Q: The target is a glyoxalase-like domain-containing protein.

Target sequence: MTETNEPAETAETADTPRTAETPAPATPAPLHWKLVIDCANPQSQADFWAAALHYAVEDNSAFIERLLELGAVPREAVVEFHARLAFRDLVAVRHPDDPYDQDSGTGLGRRLLFQRVPEAKTGKNRLHLDLHPAAGEREGEVERLERLGASVLRRVKEPGGEWVVMADPEGNEFCVQ

Starting binder: GPPTEADIRLYKDVSRMIANFHELNGFRGMTDQEVIDSASDSFKGSDEHRQAWRRILEEEFERSR

The two are predicted to dock like this:
Amino acid sequence: MTETNEPAETAETADTPRTAETPAPATPAPLHWKLVIDCANPQSQADFWAAALHYAVEDNSAFIERLLELGAVPREAVVEFHARLAFRDLVAVRHPDDPYDQDSGTGLGRRLLFQRVPEAKTGKNRLHLDLHPAAGEREGEVERLERLGASVLRRVKEPGGEWVVMADPEGNEFCVQ
Amino acid sequence: GPPTEADIRLYKDVSRMIANFHELNGFRGMTDQEVIDSASDSFKGSDEHRQAWRRILEEEFERSR
């Protein structure tokens, strides 16, 4: 019995050469990322979010001391923050259990990096954090966050759940679930 | 006078730290060249040492690419 064979459309001509004749690459490692948040005041933003998340403010002071020793950074780029040297325009907070670079203090895991920019916030943010307190702890966390300088924007109750929409001290929206 | 071996070692160490920090954080959105220029322009030593420092900075950023 003859079978009608239509020539398979060659995968080599449809794709790049690397996919047709070479072994498929192993699954690529997931990308590492950090969240960068533009702001007017990186120091106060870092303090709020470190306290909010129970994260650590990164300590760049040893690195800054090395830069000043050589004269590799202008004095105007350095301020005092928590009784140590810090960059004026860039402060990050990191998860305390994650690894960090001991030379610079830079976190190598979960991080928020606050970057000073001249532009004021306009409009609603299109990204936000959801904070997940333990069951039954939502209202206590909302009160704690208000004492840190956040504001409640609205309380939401829907069939899918309840949460509180808040703003940080610079008006960045986030949710407490 | 010209940079000593200790000077060169210091310049290499700090340059590596600068390049690594810029890679991990991004100095206020500056390009590699802008970081090199800013660090070199801040240098307070003699022109001879500043030029040696600048060359080492450039080499270290090239290695990090």
């Amino acid at each position: 019995m003859t079978e009608t064979n239509e020539p398979a459309e060659t995968a080599e001509t449809a794709d790049t050469p690397r996919t047709a004749e070479t072994p498929a690459p192993a699954t690529p490692a997931p990308l590492h990322w950090k969240l960068v948040i533009d702001c007017a005041n990186p120091q106060s933003q870092a303090d709020f979010w470190a306290a909010a998340l129970h994260y650590a403010v990164e300590d760049n002071s040893a690195f800054i001391e090395r830069l000043l020793e050589l004269g590799a950074v202008p004095r105007e780029a350095v301020v005092e923050f928590h009784a140590r040297l810090a960059f004026r325009d860039l402060v990050a907070v990191r998860h305390p259990d994650d690894p960090y670079d001991q030379d610079s203090g830079t976190g190598l895991g979960r991080r928020l990096l606050f970057q000073r920019v001249p532009e004021a916030k306009t409009g609603k943010n299109r990204l936000h954090l959801d904070l997940h307190p333990a069951a039954g702890e939502r209202e206590g966390e909302v009160e704690r966050l208000e004492r840190l300088g956040a504001s409640v924007l609205r309380r939401v109750k829907e069939p899918g759940g309840e949460w509180v929409v808040m703003a940080d001290p610079e008006g960045n929206e986030f949710c407490v679930q | 006078g010209p940079p000593t071996e200790a000077d060169i070692r210091l310049y290499k160490d700090v340059s590596r730290m600068i390049a690594n920090f810029h890679e991990l954080n991004g100095f206020r959105g500056m390009t590699d060249q802008e970081v090199i220029d800013s660090a070199s322009d801040s240098f307070k030593g003699s022109d001879e040492h500043r030029q040696a420092w600048r060359r080492i900075l450039e080499e270290e950023f090239e290695r990090s690419r």

A: Every structure and outcome here is computed, and none has been confirmed by experiment.

Q: True or false: glycine in place of the binder's Arg28 is predicted to cost it some binding.

A: False; it is predicted to gain binding. Arg28, in a loop, forms a salt bridge with the target's Asp89, whereas glycine only grazes the target's Gln115. Elsewhere, binder Phe21 picks up target Leu90, and binder Ser42 picks up target Pro74. Glycine may let the loop settle in a way that outweighs the salt bridge. This mutant becomes the running best.

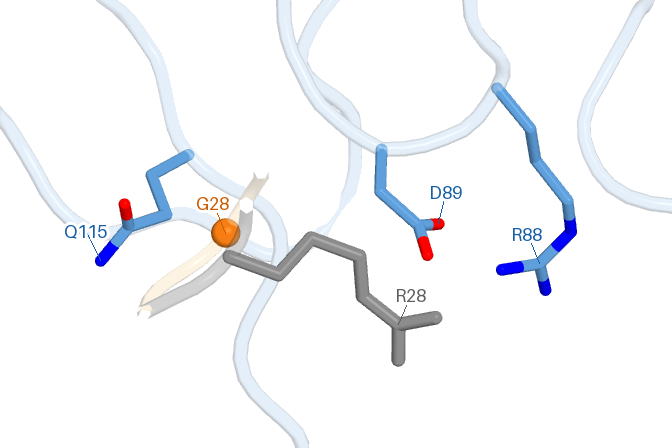
Glycine (new side chains in orange) in place of Arg28 (old ones in gray), with the target's Arg88, Asp89 and Gln115 in blue. Dashes in these pictures mark polar contacts in a single prediction; the description keeps to bonds found in a majority of the models.

Q: Does valine in place of Met17, in the binder's first helix, lose or gain affinity relative to the running best?

A: It loses predicted affinity and is dropped. Methionine lies against the target's Phe63, Arg66 and Asp103, and valine no longer reaches Arg66. Binder Phe27 and Ser42 also lose touch with target Phe63 and Pro74, respectively. A short, beta-branched side chain may suit this helical site poorly.

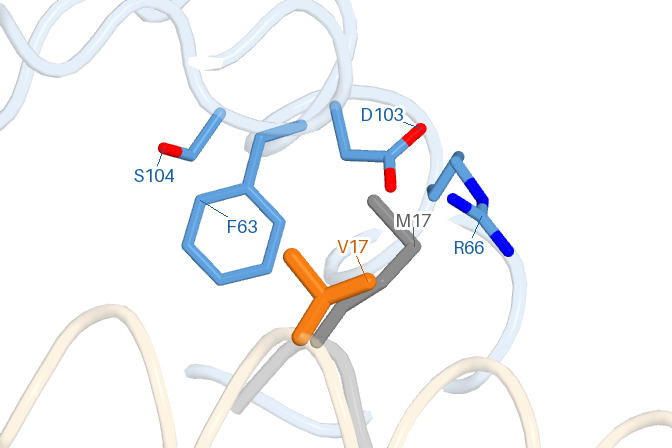
Valine in place of Met17, with the target's Phe63, Arg66, Asp103 and Ser104.

Q: Does leucine in place of Met17 tend to improve or spoil binding?

A: It seems to do neither in the prediction, so methionine stays. Leucine also keeps the target's Phe63 and Asp103 and misses Arg66, so that missing contact alone is unlikely to explain valine's result. Leucine's greater length and readiness to form a helix may matter more.

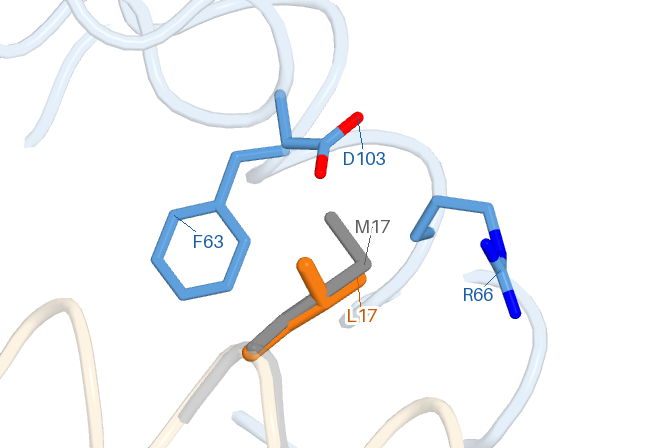
Leucine in place of Met17, with the target's Phe63, Arg66 and Asp103.

Q: True or false: leucine in place of Ala39, in the second helix, weakens the binder.

A: True, predicted binding becomes far weaker, and alanine stays. Both side chains rest on the target's Ala72. Binder Leu10 gains contact with target Leu70, but binder Phe27 comes away from target Phe63 and Phe87. The extra bulk probably shifts how the whole binder sits.

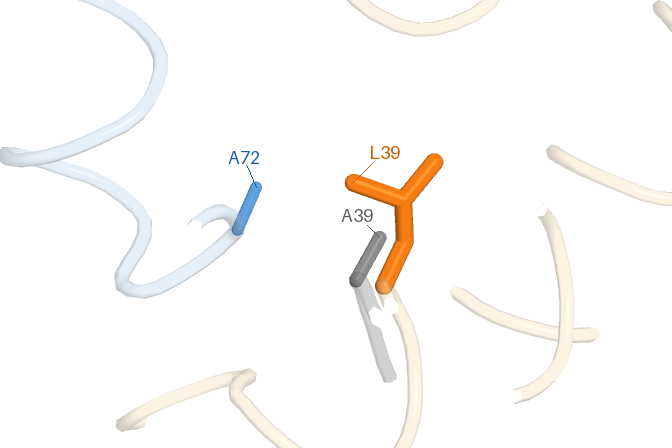
Leucine in place of Ala39, with the target's Ala72.

Q: True or false: valine in place of Leu10 with arginine in place of Phe21, both in the first helix, would cost binding.

A: True, much of the predicted binding is lost, and neither is kept. The mutant has no reliable placement on the target. Leu10 only skims the target's Arg66 and Leu70, while Phe21 nestles among its Phe63, Phe87, Leu90 and Ser104. A charge in that largely hydrophobic patch is the likelier culprit, though the pair cannot be separated.

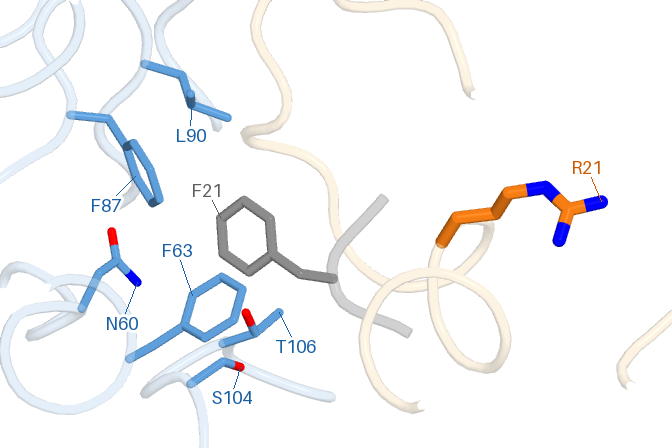
Arginine in place of Phe21, overlaid on the earlier design's pose, with the target's Asn60, Phe63, Phe87, Leu90, Ser104 and Thr106.

Q: Does leucine in place of Tyr11, also in the first helix, lose or gain affinity?

A: It loses affinity in the model, so tyrosine stays. Either residue touches the target's Leu70, but binder Phe21, Phe27 and Ala39 lose target Leu90, Phe63 and Ala72, respectively. The broad ring may help brace the binder, although the local contact does not explain the loss.

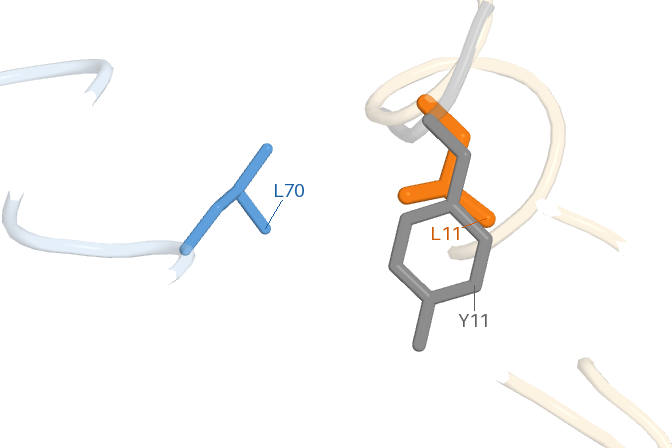
Leucine in place of Tyr11, with the target's Leu70.

Q: Does glutamine in place of Leu24, together with valine in place of Ser42, improve or spoil binding?

A: Neither, by the prediction, and the running best stands. In the first helix, Leu24 lies against the target's Thr106 and Leu108, and its backbone hydrogen-bonds to target Lys34. Glutamine gives up Leu108 but adds a backbone hydrogen bond to target Arg111. In the second helix, valine touches the target's Ala72, Val73 and Pro74, just as serine does. The replacements could each be harmless or could offset one another.

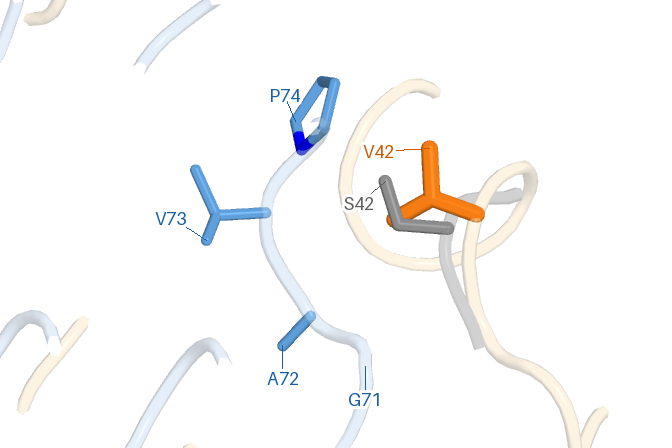
Valine in place of Ser42, with the target's Gly71, Ala72, Val73 and Pro74.

Q: True or false: tryptophan in place of Ala39 makes the binder weaker.

A: True, it is predicted to be much weaker and is discarded. The ring reaches the target's Leu67 as well as Ala72, and binder Asp13 gains a salt bridge with target Arg66. Yet binder Phe27 again leaves target Phe63 and Phe87, and binder Ser42 leaves target Pro74. As with leucine, bulk here seems to unseat other parts of the interface.

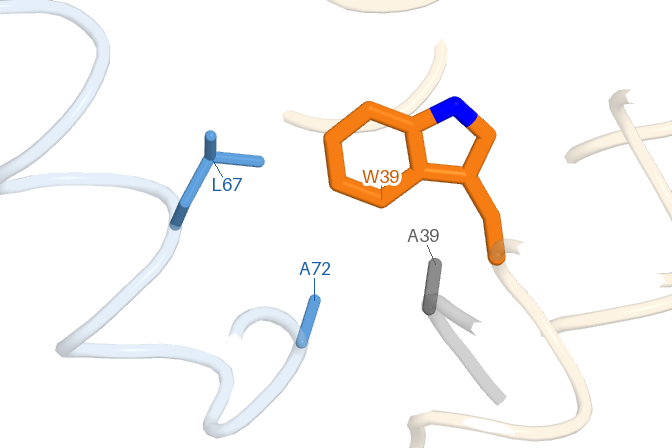
Tryptophan in place of Ala39, with the target's Leu67 and Ala72.

Q: True or false: glutamine in place of Leu10 with arginine in place of Ser38 would cost binding.

A: False; the pair gains predicted binding, and both join the running best. Gln10 remains marginal, just brushing the target's Leu70. In the second helix, Ser38 hardly reaches target Pro74, whereas arginine's long side chain lies against it. Binder Asn25 loses a contact with target Leu90. The added packing could explain the gain, but neither replacement is tested alone.

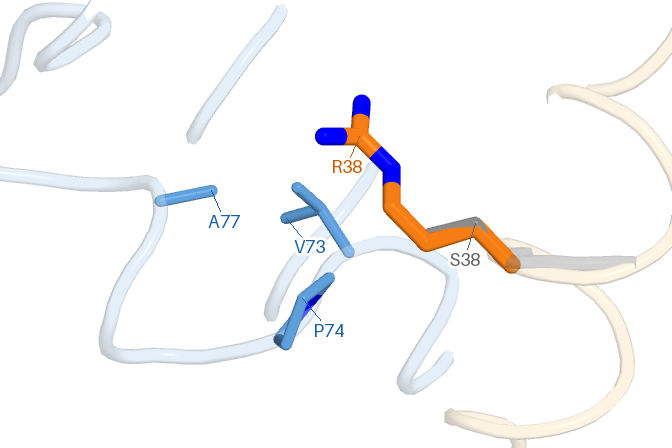
Arginine in place of Ser38, with the target's Val73, Pro74 and Ala77.

Q: Does methionine in place of Phe21 lose or gain affinity?

A: It loses a great deal of predicted affinity, so phenylalanine stays. Methionine keeps the target's Phe63 and Phe87 but misses Leu90 and Ser104. Binder Phe27, Arg38 and Ala39 lose contacts too. Being hydrophobic is apparently not enough; the site seems to need the ring's flat, rigid shape.

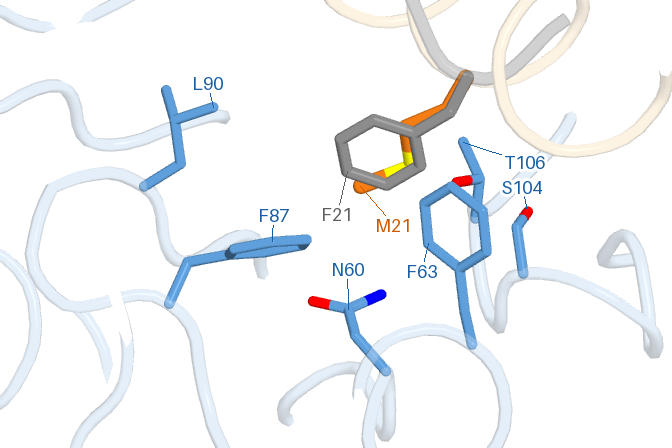
Methionine in place of Phe21, with the target's Asn60, Phe63, Phe87, Leu90, Ser104 and Thr106.

Q: Does tryptophan in place of Asn25, in the first helix, improve or spoil binding?

A: It badly spoils predicted binding and is not kept. Asparagine hydrogen-bonds to the target's Thr106 and Arg111, while the mutant cannot be placed on the target with confidence. A large ring probably cannot fit this polar spot or reproduce those bonds.

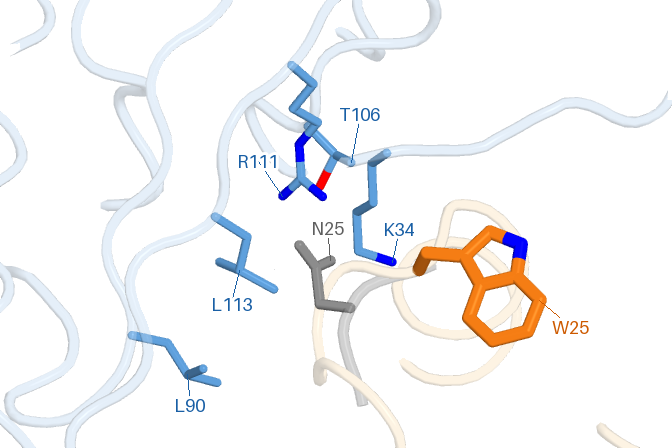
Tryptophan in place of Asn25, with the target's Lys34, Leu90, Thr106, Arg111 and Leu113.

Q: True or false: serine in place of Ala39 weakens the binder.

A: False, it is predicted to bind more strongly and becomes the running best. Where alanine simply rests on the target's Ala72, serine hydrogen-bonds to that residue's backbone. Binder Ser42 trades packing on target Ala72 and Val73 for a hydrogen bond to the backbone of target Gly71. Binder Lys44 adds bonds to the backbone of target Leu68 and Leu70. Serine seems small enough to fit where leucine and tryptophan disrupt, and its hydroxyl suits exposed backbone.

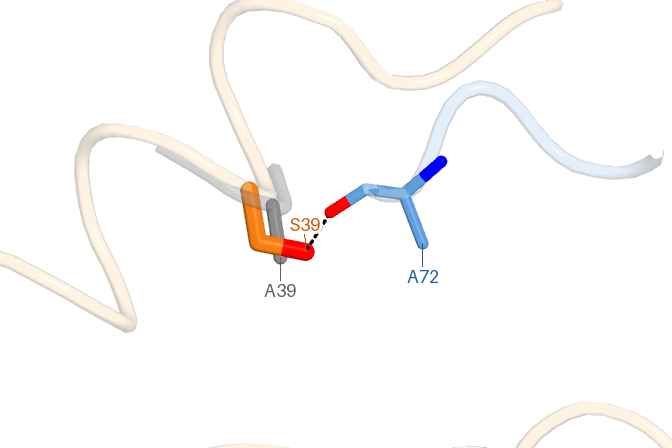
Serine in place of Ala39, with the target's Ala72.

Q: True or false: methionine in place of Leu24 would cost binding.

A: False; predicted binding is retained, though without a gain, so leucine stays. Methionine keeps the backbone bond to the target's Lys34 and the contact with Thr106, but loses Leu108. Binder Phe21 and Asn25 pick up target Asn60 and Leu90, respectively. A bond made through the backbone may explain why the side chain can vary.

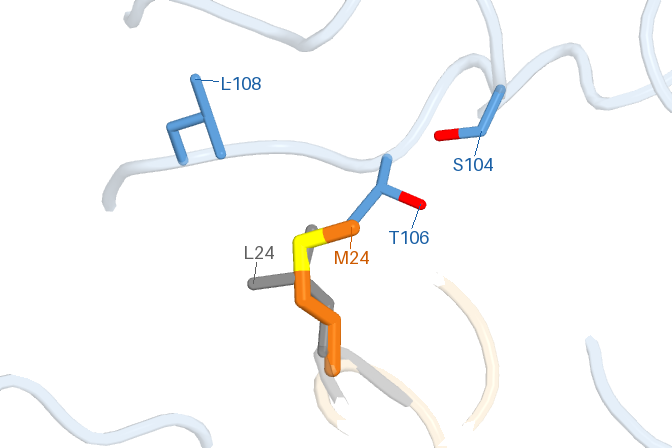
Methionine in place of Leu24, with the target's Ser104, Thr106 and Leu108.

Q: Does leucine in place of Met17, combined with tryptophan in place of Leu24, lose or gain affinity?

A: Neither gain nor loss is predicted, and neither replacement is carried forward. Leu17 keeps the target's Phe63 and Asp103 and this time reaches Arg66. Trp24 keeps the contacts of Leu24, while adding packing on target His32 and a backbone bond to target Arg111. Position 24 appears to have room to spare, but the extra contacts bring no clear benefit.

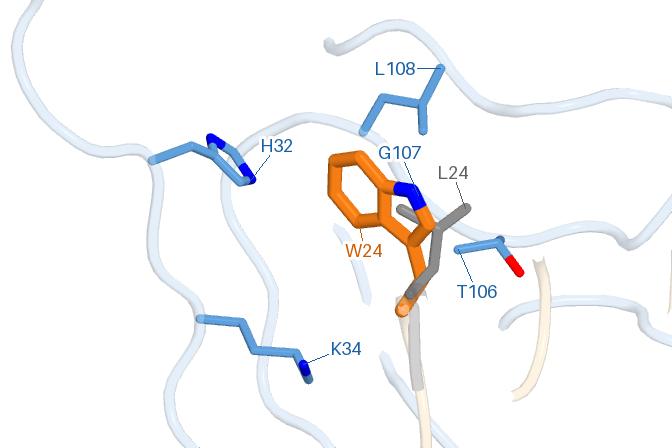
Tryptophan in place of Leu24, with the target's His32, Lys34, Thr106, Gly107 and Leu108.

Q: Does valine in place of Pro3 improve or spoil binding?

A: It seems to do neither in the model, so proline stays. Neither residue makes lasting contact with the target from this loop near the binder's start, which probably explains the indifference. Binder Gln10 slips off target Leu70 at no evident cost.

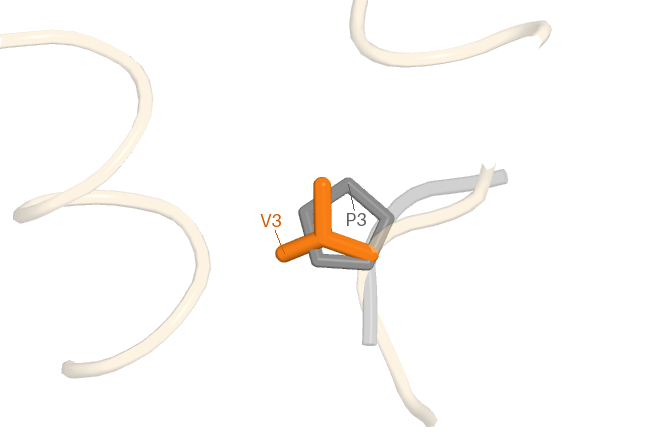
Valine in place of Pro3, with no target residue close enough to be drawn.

Q: Which design is best overall?

A: The one carrying Gln10, Gly28, Arg38 and Ser39. It is predicted to bind far better than the starting design, with a confidently modelled interface.

Final binder: GPPTEADIRQYKDVSRMIANFHELNGFGGMTDQEVIDRSSDSFKGSDEHRQAWRRILEEEFERSR

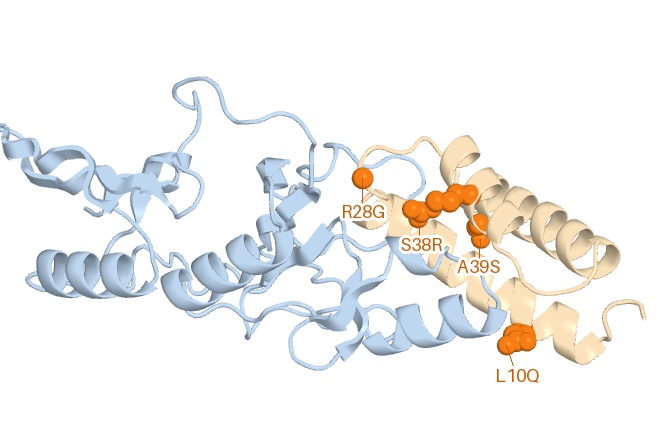
The whole final complex, with the target pale blue, the binder pale orange and side chains that differ from the start as orange spheres.

Q: What does this target want from a binder?

A: The predictions favor a hydrophobic face on the binder's first helix. It has phenylalanine at 21 against the target's Phe63, Phe87 and Leu90, methionine or leucine at 17 against target Phe63, and tyrosine at 11 against target Leu70. Beside that face, they favor the compact, polar Asn25, bonded to target Thr106 and Arg111.

Along the target's stretch from Leu68 to Pro74, they favor hydrogen bonds to the backbone, from a small serine at binder position 39, helped by Ser42, Phe43 and Lys44. Glycine is preferred to arginine at binder position 28, and Arg38 and Gln10 are supported as a pair. Binder positions 3 and 24 look tolerant.

The predictions argue against bulk at binder positions 25 and 39, valine at 17, and giving up the aromatic ring at 11 or 21.